# Replacements in a minibinder against an HxlR-type protein

Let us begin with the surface that the binder covered. On the target, an HTH hxlR-type domain-containing protein, it was a stretch of helices and adjoining loops where leucine, isoleucine and valine lay among charged and polar side chains. Binding was never measured here: every structure and outcome was computed.

The target sequence was: MDHTIHGRPYEQTEDGPRFRPCAPHGVLARLGDKWTILVLSHLAVASGHRLRFSELKHGIEGITQRMLTLTLRNLERDGLLNRHYFPEVPPRVEYELTDMGASMLPALEGFTSWIRENWPRMEACRQTFDKARE

The starting minibinder, 76 residues long, was: SEEDERAIAEGLRDVENFPGTFAEKRRRMSAYLRQLARISARNGGIPSDSELRAILSTISLGVQVRREEEAEAAAQ

Here is the predicted structure of the unmutated complex.
């Protein structure tokens, strides 16, 4: 049984159940993270939605090994990608979007279409707002 | 900078309109993403609003290319 109350996940603590952050909050916060978006974008355009750690690191200028490892771990923890270890000499590690991770991409497509359609007006509004506050 | 904004817009038009095999389109999209990352790195690691839009648009292109590839395979 998934730990849920009224369809919301929870965890047991000494003080009783405590709700875990629900998916919309955690996922939305992750999408605001620059490194997460860049990792997802590279995987989305790659053949088979799959890349080596080194390819991701080279594709994301300025990312440290620590930051990339953390970003990938969080995505793996959420079930959005799998880590594949190949015991070659030297060993090869690859990351691949899961079916769930790949299924998120069409939803992002819908949102990007809305952004593309509305951005010119939004930018004009922002400029009007900023000028009024000078 | 205005130069960076022009490069972002031109790169996006290039990948949106690039004729080629599915593999060539993917390589072009990947190269564009690397260019975008270099631009943000020069600007203190913070992407501009245009850069973020370009990244999201490139994800959309990737989805579209895969959809077209799957449709072509199914027609055979």
């Amino acid at each position: 049984m998934d730990h849920t109350i009224h369809g919301r996940p929870y965890e047991q603590t000494e003080d009783g159940p405590r709700f875990r952050p629900c998916a919309p909050h955690g996922v939305l916060a992750r999408l605001g993270d620059k490194w997460t978006i860049l990792v997802l974008s590279h995987l989305a355009v790659a053949s088979g939605h799959r890349l080596r750690f080194s390819e991701l690191k080279h594709g994301i200028e300025g990312i440290t090994q620590r930051m990339l490892t953390l970003t990938l771990r969080n995505l793996e923890r959420d079930g959005l990608l799998n880590r594949h270890y190949f015991p070659e000499v030297p060993p090869r590690v690859e990351y691949e979007l899961t079916d769930m991770g790949a299924s998120m991409l069409p939803a992002l497509e819908g949102f990007t279409s809305w952004i593309r359609e509305n951005w010119p007006r939004m930018e004009a509004c922002r400029q009007t707002f900023d000028k009024a506050r000078e | 900078s205005e130069e960076d904004e022009r490069a972002i817009a031109e790169g996006l038009r290039d990948v949106e309109n690039f004729p080629g095999t599915f593999a060539e389109k993917r390589r072009r999209m990947s190269a564009y993403l690397r260019q975008l990352a270099r631009i943000s790195a020069r600007n203190g690691g913070i992407p501009s609003d245009s850069e973020l839009r370009a990244i999201l648009s490139t994800i959309s292109l990737g989805v579209q290319v895969r959809r077209e590839e799957e449709a072509e395979a199914a027609a055979q």

Each trial was built on the current lead, the best design up to that point, and compared with it. Residues belong to the binder unless I assign them to the target.

1. Carrying P47L, the binder was predicted to attach far more firmly. The starting design, with proline at this loop position, could not be placed reliably, whereas Leu47 rested against target Lys34. Leucine may have suited the hydrocarbon stem of that lysine, or removing proline may have freed the loop. This variant became the current lead.

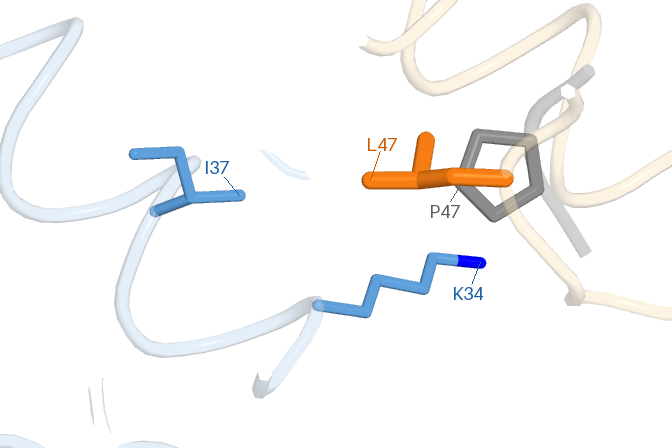
P47L beside target Lys34 and Ile37, with the old side chain gray, the new one orange and target residues blue. Each close-up shows one of several predicted models, with close polar atoms joined by dashes; the text counts only contacts that most of the models share.

2. Modelled binding by the G45W variant trailed far behind that of the current lead. Gly45, in the same loop, had hydrogen-bonded through its backbone to target Lys34. With tryptophan, the binder's placement became uncertain, perhaps because the loop needed a shape that glycine adopts more easily.

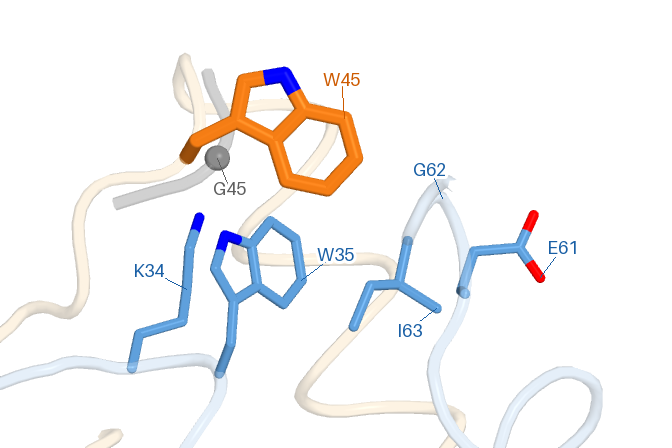
G45W with target Lys34, Trp35 and Glu61.

3. For A37P, the computed effect on binding was strongly unfavorable. Ala37, in helix 2, had nestled against target Leu38 and Ile60. Proline kept the leucine contact but traded the isoleucine for target Glu61, while Asp49 reached target Trp119. Lacking a backbone amide hydrogen, proline probably disturbed the helix.

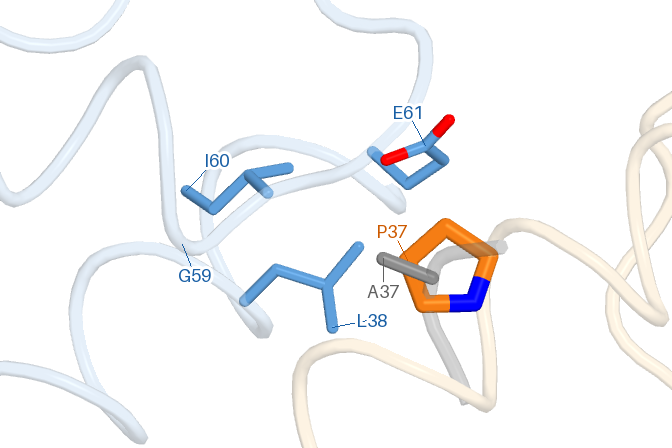
A37P near target Leu38, Ile60 and Glu61.

4. With A41I + V63I + R66P, the binder was expected to hold far less firmly. Ile41 still met target Glu61, but in helix 3, Ile63 kept target Leu105 while losing Glu109, and Pro66 gave up arginine's hydrogen bond to target His49. Arg67 also lost its salt bridge to target Glu109, although Ser60 gained a hydrogen bond there. A proline in a helix was a natural suspect, but this trial could not separate the replacements.

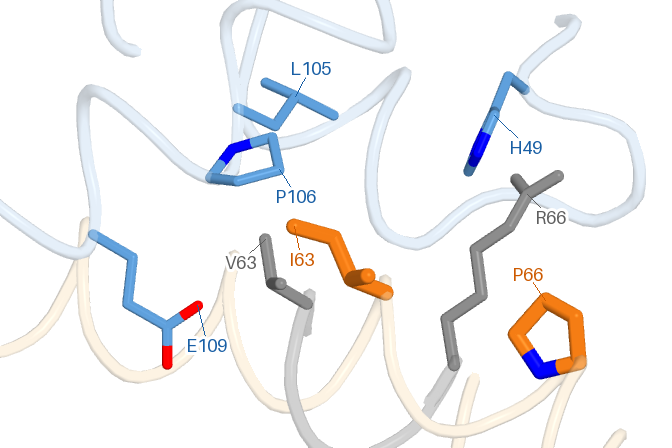
V63I + R66P with target His49, Leu105 and Glu109.

5. Predicted binding by the L33Y + R34K + R38N variant fell far short of the current lead's. Along helix 2, Leu33 had covered target Ser41, His42 and Val45, Arg34 had met target His58 and Gly59, and Arg38 had leaned on target Glu61. With all three changed, no dependable arrangement emerged, and no single replacement could be blamed.

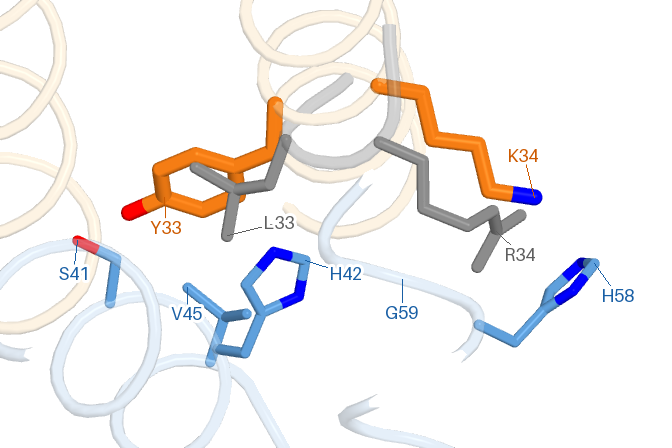
L33Y + R34K beside target Ser41, His42, Val45, His58 and Gly59.

6. The modelled effect of V63K on binding was unfavorable. Val63 had sat against target Leu105 and Glu109, whereas lysine only grazed target Pro106 and Glu109. Despite some new contacts elsewhere, the Arg67 salt bridge disappeared. A nearby glutamate might seem to invite a positive charge, but nonpolar contact with the target's leucine apparently mattered more.

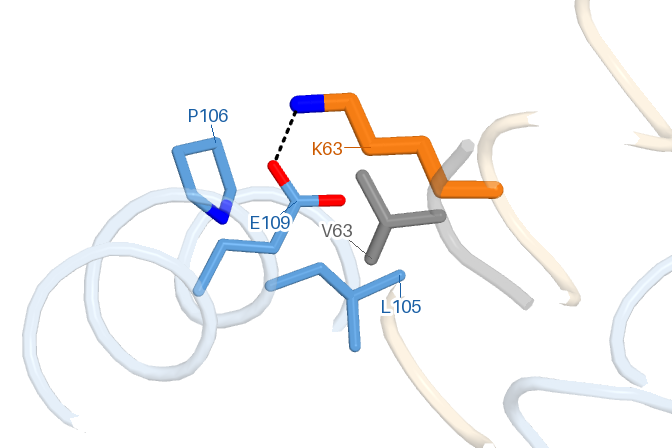
V63K with target Leu105, Pro106 and Glu109.

7. Bearing A41N + S60Y + R67M, the binder was predicted to attach much less firmly. Where Ala41 had simply touched target Glu61, asparagine hydrogen-bonded to that residue's backbone and to target Lys34. Tyr60, like serine before it, lay against target Glu109, but Met67 lost the salt bridge, and Ala37 left target Leu38 and Ile60. The new hydrogen bonds seemingly did not repay those losses.

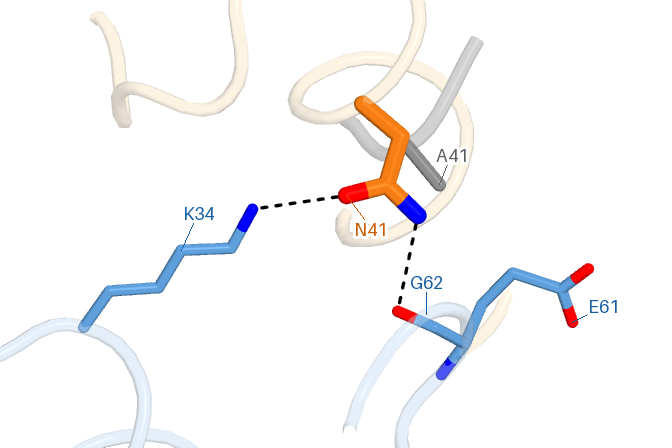
A41N near target Lys34, Glu61 and Gly62.

8. Computed binding by the L33F variant lagged far behind the current lead's. Phenylalanine touched target Ser41, His42 and Val45, just as leucine had. Farther away, Leu47 gained target Ile37, but Gly45 lost its hydrogen bond and Ile55 parted from target Leu38. The bulkier ring may have shifted how the whole binder sat.

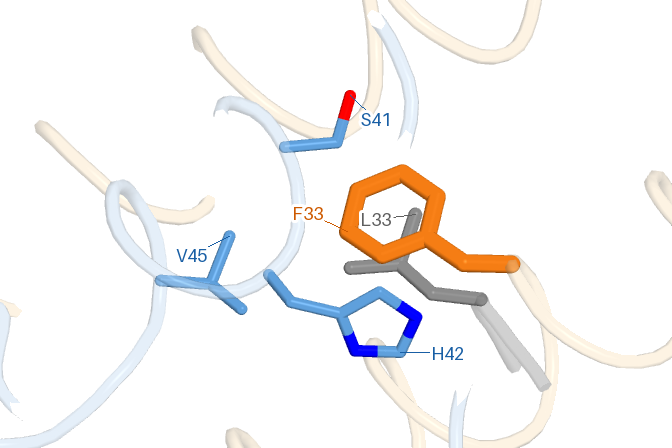
L33F beside target Ser41, His42 and Val45.

9. For A37R, the predicted effect on binding was sharply unfavorable. Alanine's fit against target Leu38 and Ile60 gave way to a complex too uncertain to interpret. A long, charged side chain was presumably a poor match for that close, nonpolar spot.

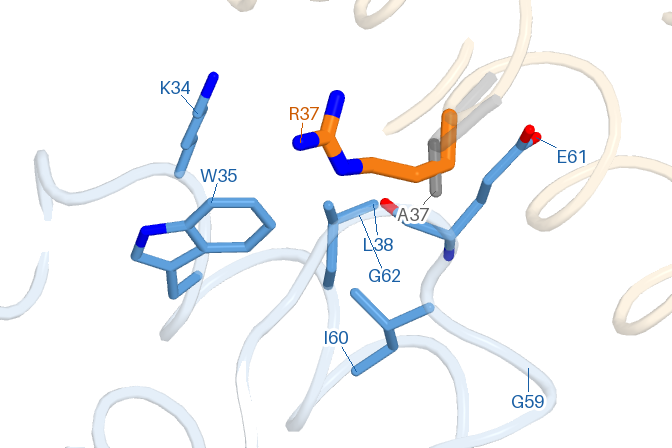
A37R with target residues including Leu38, Ile60 and Glu61.

10. Carrying R67V, the binder was expected to grip less firmly. Arg67, in helix 3, had paired with target Glu109, and the short, uncharged valine found no lasting partner. Val63 also lost that glutamate, and Ala37 and Arg53 lost contacts too, suggesting that the salt bridge helped to seat the binder more widely.

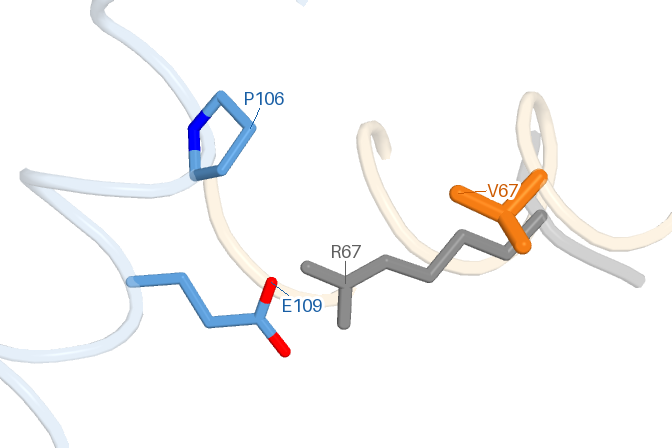
R67V near target Pro106 and Glu109.

11. Modelled binding by the R34H variant was far weaker than the current lead's. Arginine had lain along target His58 and Gly59; histidine kept the glycine contact and hydrogen-bonded to the backbone of target His58. These contacts did not explain so large a drop.

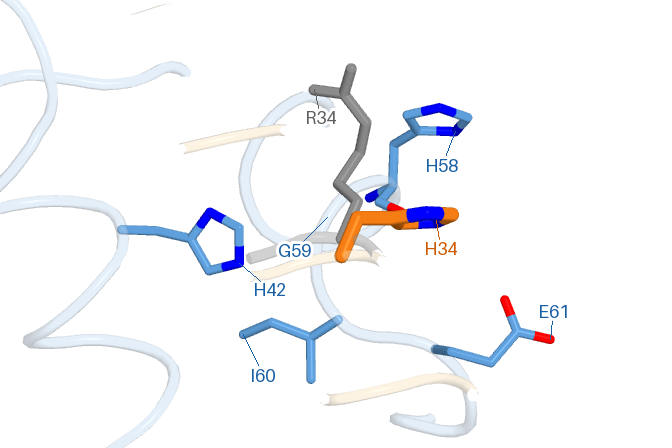
R34H with target His42, His58 and Gly59.

12. The computed effect of R67I on binding was unfavorable. Like valine, isoleucine gave up the salt bridge to target Glu109 and made no stable contact, while Ala37 and Ile55 both left target Leu38. Two nonpolar replacements with similar outcomes pointed to a need for arginine's charge, its reach, or both.

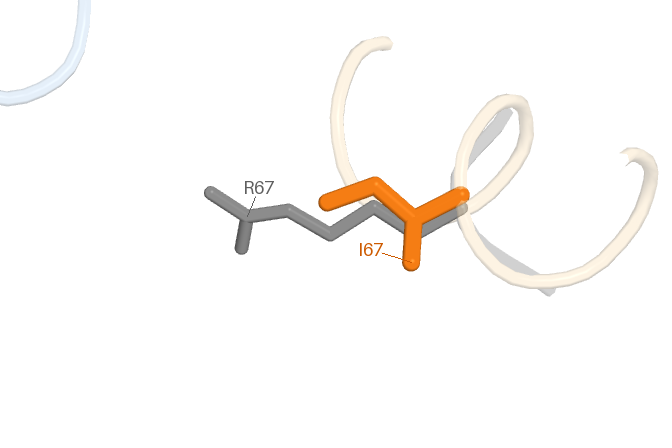
R67I, with the old binder laid onto the new pose and no target residue near enough to draw.

13. With R34A + A37M + L56Y, the binder was predicted to hold far less firmly. In helix 3, Tyr56 kept leucine's contact with target Thr112, added target Ile37 and Leu108, and hydrogen-bonded to the backbone of target Leu31. In helix 2, however, Ala34 had no steady partner, Met37 lost target Ile60, and Ser40 lost its hydrogen bond to target Lys34. One helix may have gained at the other's expense, though the cause was not isolated.

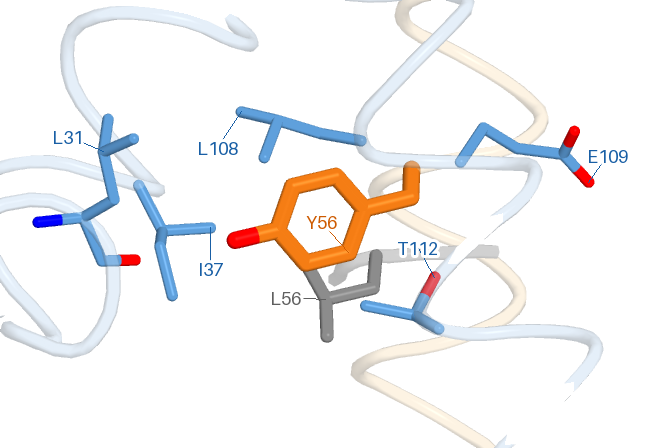
L56Y among target Leu31, Ile37, Leu108 and Thr112.

14. Predicted binding by the R34T variant surpassed that of the current lead. Threonine let go of target His58 but stayed against Gly59, and Arg38, one helical turn away, formed a salt bridge with target Glu61. Removing one arginine may have let its neighbor approach the glutamate more favorably. R34T joined P47L in the current lead.

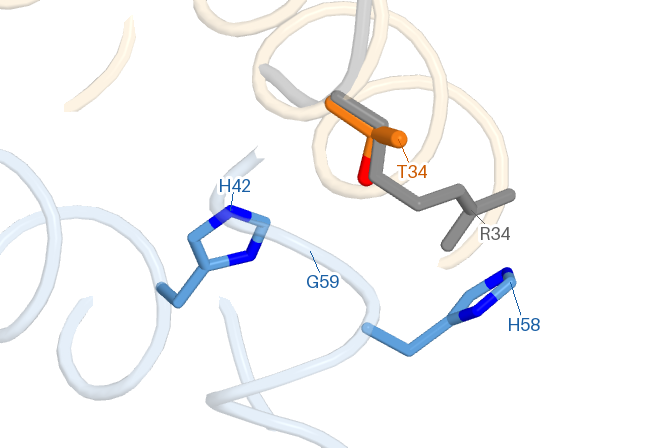
R34T beside target His42, His58 and Gly59.

15. For A37L, the modelled effect on binding was strongly unfavorable. Leucine is nonpolar, like target Leu38 and Ile60, which alanine had touched, yet the binder no longer had a convincing position. Taken with the arginine result, this suggested that there was little room at position 37, whatever the chemistry.

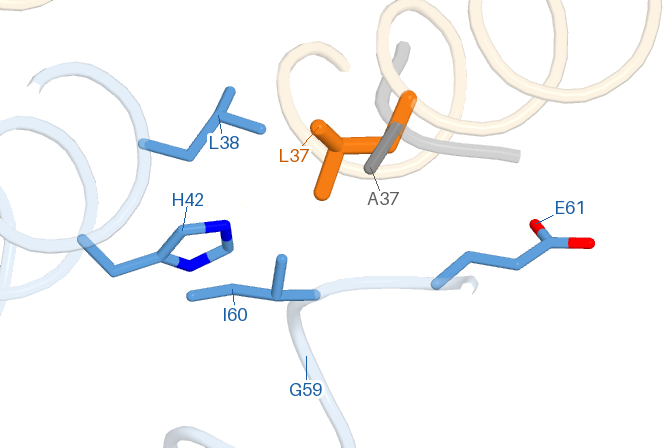
A37L near target Leu38, His42 and Ile60.

16. Carrying R66P, the binder was expected to attach far less firmly. Arginine's hydrogen bond to target His49 vanished, proline made no lasting contact, and both Val63 and Arg67 lost target Glu109. Made without its companions from trial 4, this replacement was damaging by itself, probably through distorting helix 3 as well as removing a contact.

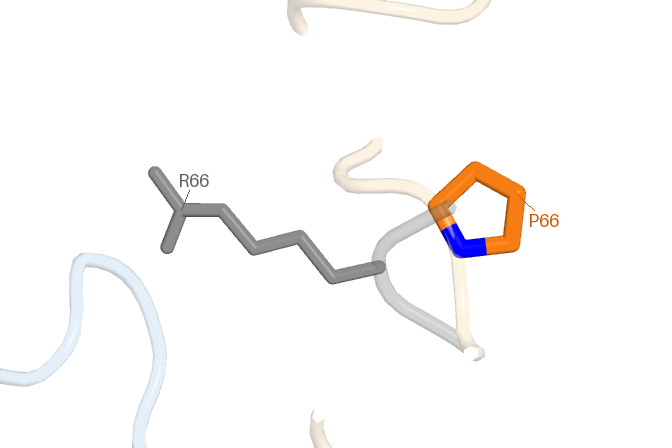
R66P, with the old binder superimposed on the new pose and no target residue close enough to show.

17. Computed binding by the G45W variant, now in a binder carrying Thr34, again trailed far behind the current lead's. This time the backbone hydrogen bond to target Lys34 survived, and tryptophan spread over target Lys34, Trp35, Glu61 and Gly62. The added contacts did not account for the outcome; strain in the loop remained a possibility.

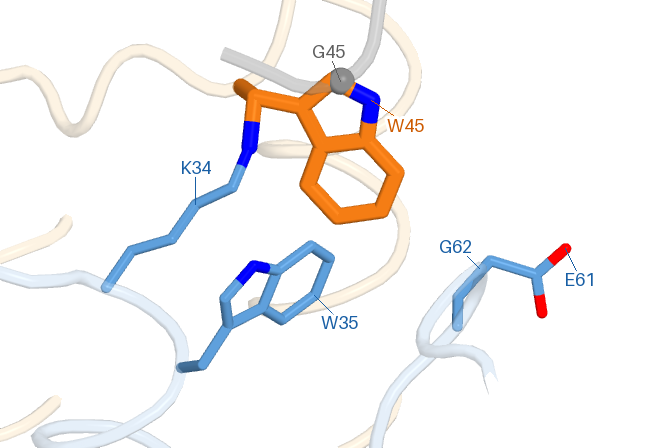
G45W among target Lys34, Trp35, Glu61 and Gly62.

18. The predicted effect of F22P + M29Q + R53F on binding was favorable. In helix 2, position 22 had no steady target contact before or after, and Gln29 met target Val45 as methionine had. In helix 3, Arg53 had touched target Ile115 and Trp119, whereas Phe53 lay across target Thr112, Ile115 and Arg116, and Ser57 gained a hydrogen bond to that arginine. Exchanging a positive charge for a ring beside a target arginine plausibly helped, but no variant tested it alone. All three entered the current lead.

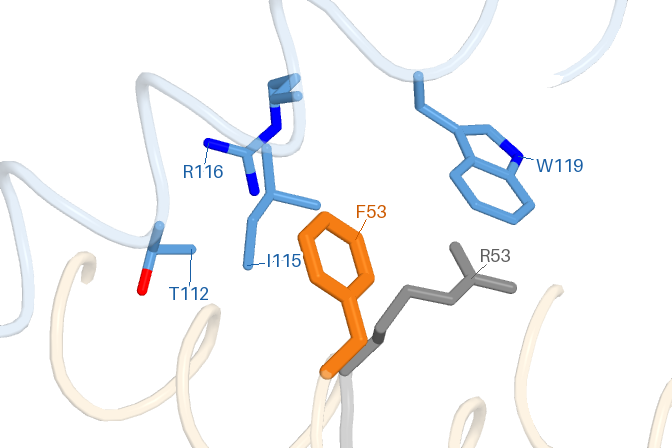
R53F with target Thr112, Ile115, Arg116 and Trp119.

19. Bearing T58W, the binder was predicted to hold much less firmly. Thr58, in helix 3, had only brushed target Val45, and with tryptophan no trustworthy placement remained. A light contact need not mean spare room, and the large ring may have crowded the interface.

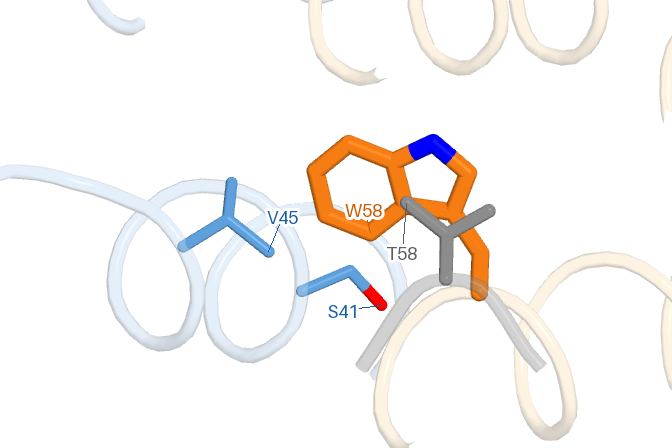
T58W near target Ser41 and Val45.

The best design overall was therefore that of trial 18, which carried F22P + M29Q + R34T + P47L + R53F and ranked far above the start in predicted binding.

Its sequence was: SEEDERAIAEGLRDVENFPGTPAEKRRRQSAYLTQLARISARNGGILSDSELFAILSTISLGVQVRREEEAEAAAQ

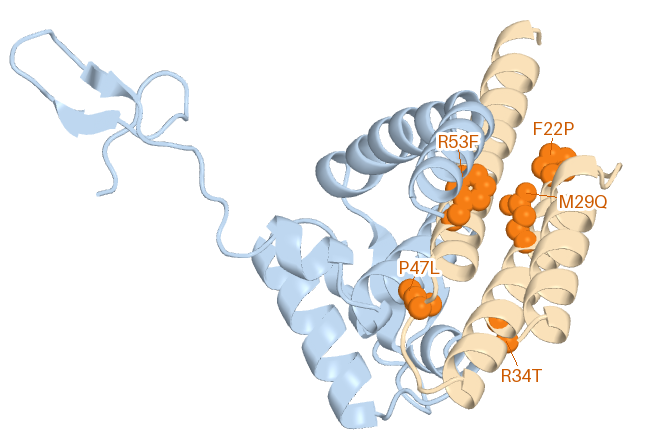
The whole final complex, with the target pale blue, the binder pale orange and side chains that differ from the start as orange spheres.

So what did this target want from a binder? Along helix 2, the predictions favored side chains of modest size: leucine at 33 against target Ser41, His42 and Val45, threonine at 34 beside target Gly59, and alanine at 37 against target Leu38 and Ile60. In the loop, they favored glycine at 45 and leucine at 47, which joined Ser40 in holding target Lys34.

Along helix 3, they favored a compact, nonpolar valine at 63 against target Leu105, with arginines at 66 and 67 to reach target His49 and pair with target Glu109. The best design also set the aromatic Phe53 and the hydrogen-bonding Ser57 against target Arg116, while Ile55, Leu56 and Ile59 supplied nonpolar contact, though none of those positions was varied alone.

The predictions argued against proline at helical contact positions 37 and 66, larger side chains at 33, 37, 45 and 58, histidine at 34, lysine at 63, and giving up the salt bridge at 67. Above all, they favored keeping both helices and the loop seated together, since extra contacts in one place often came with losses in another.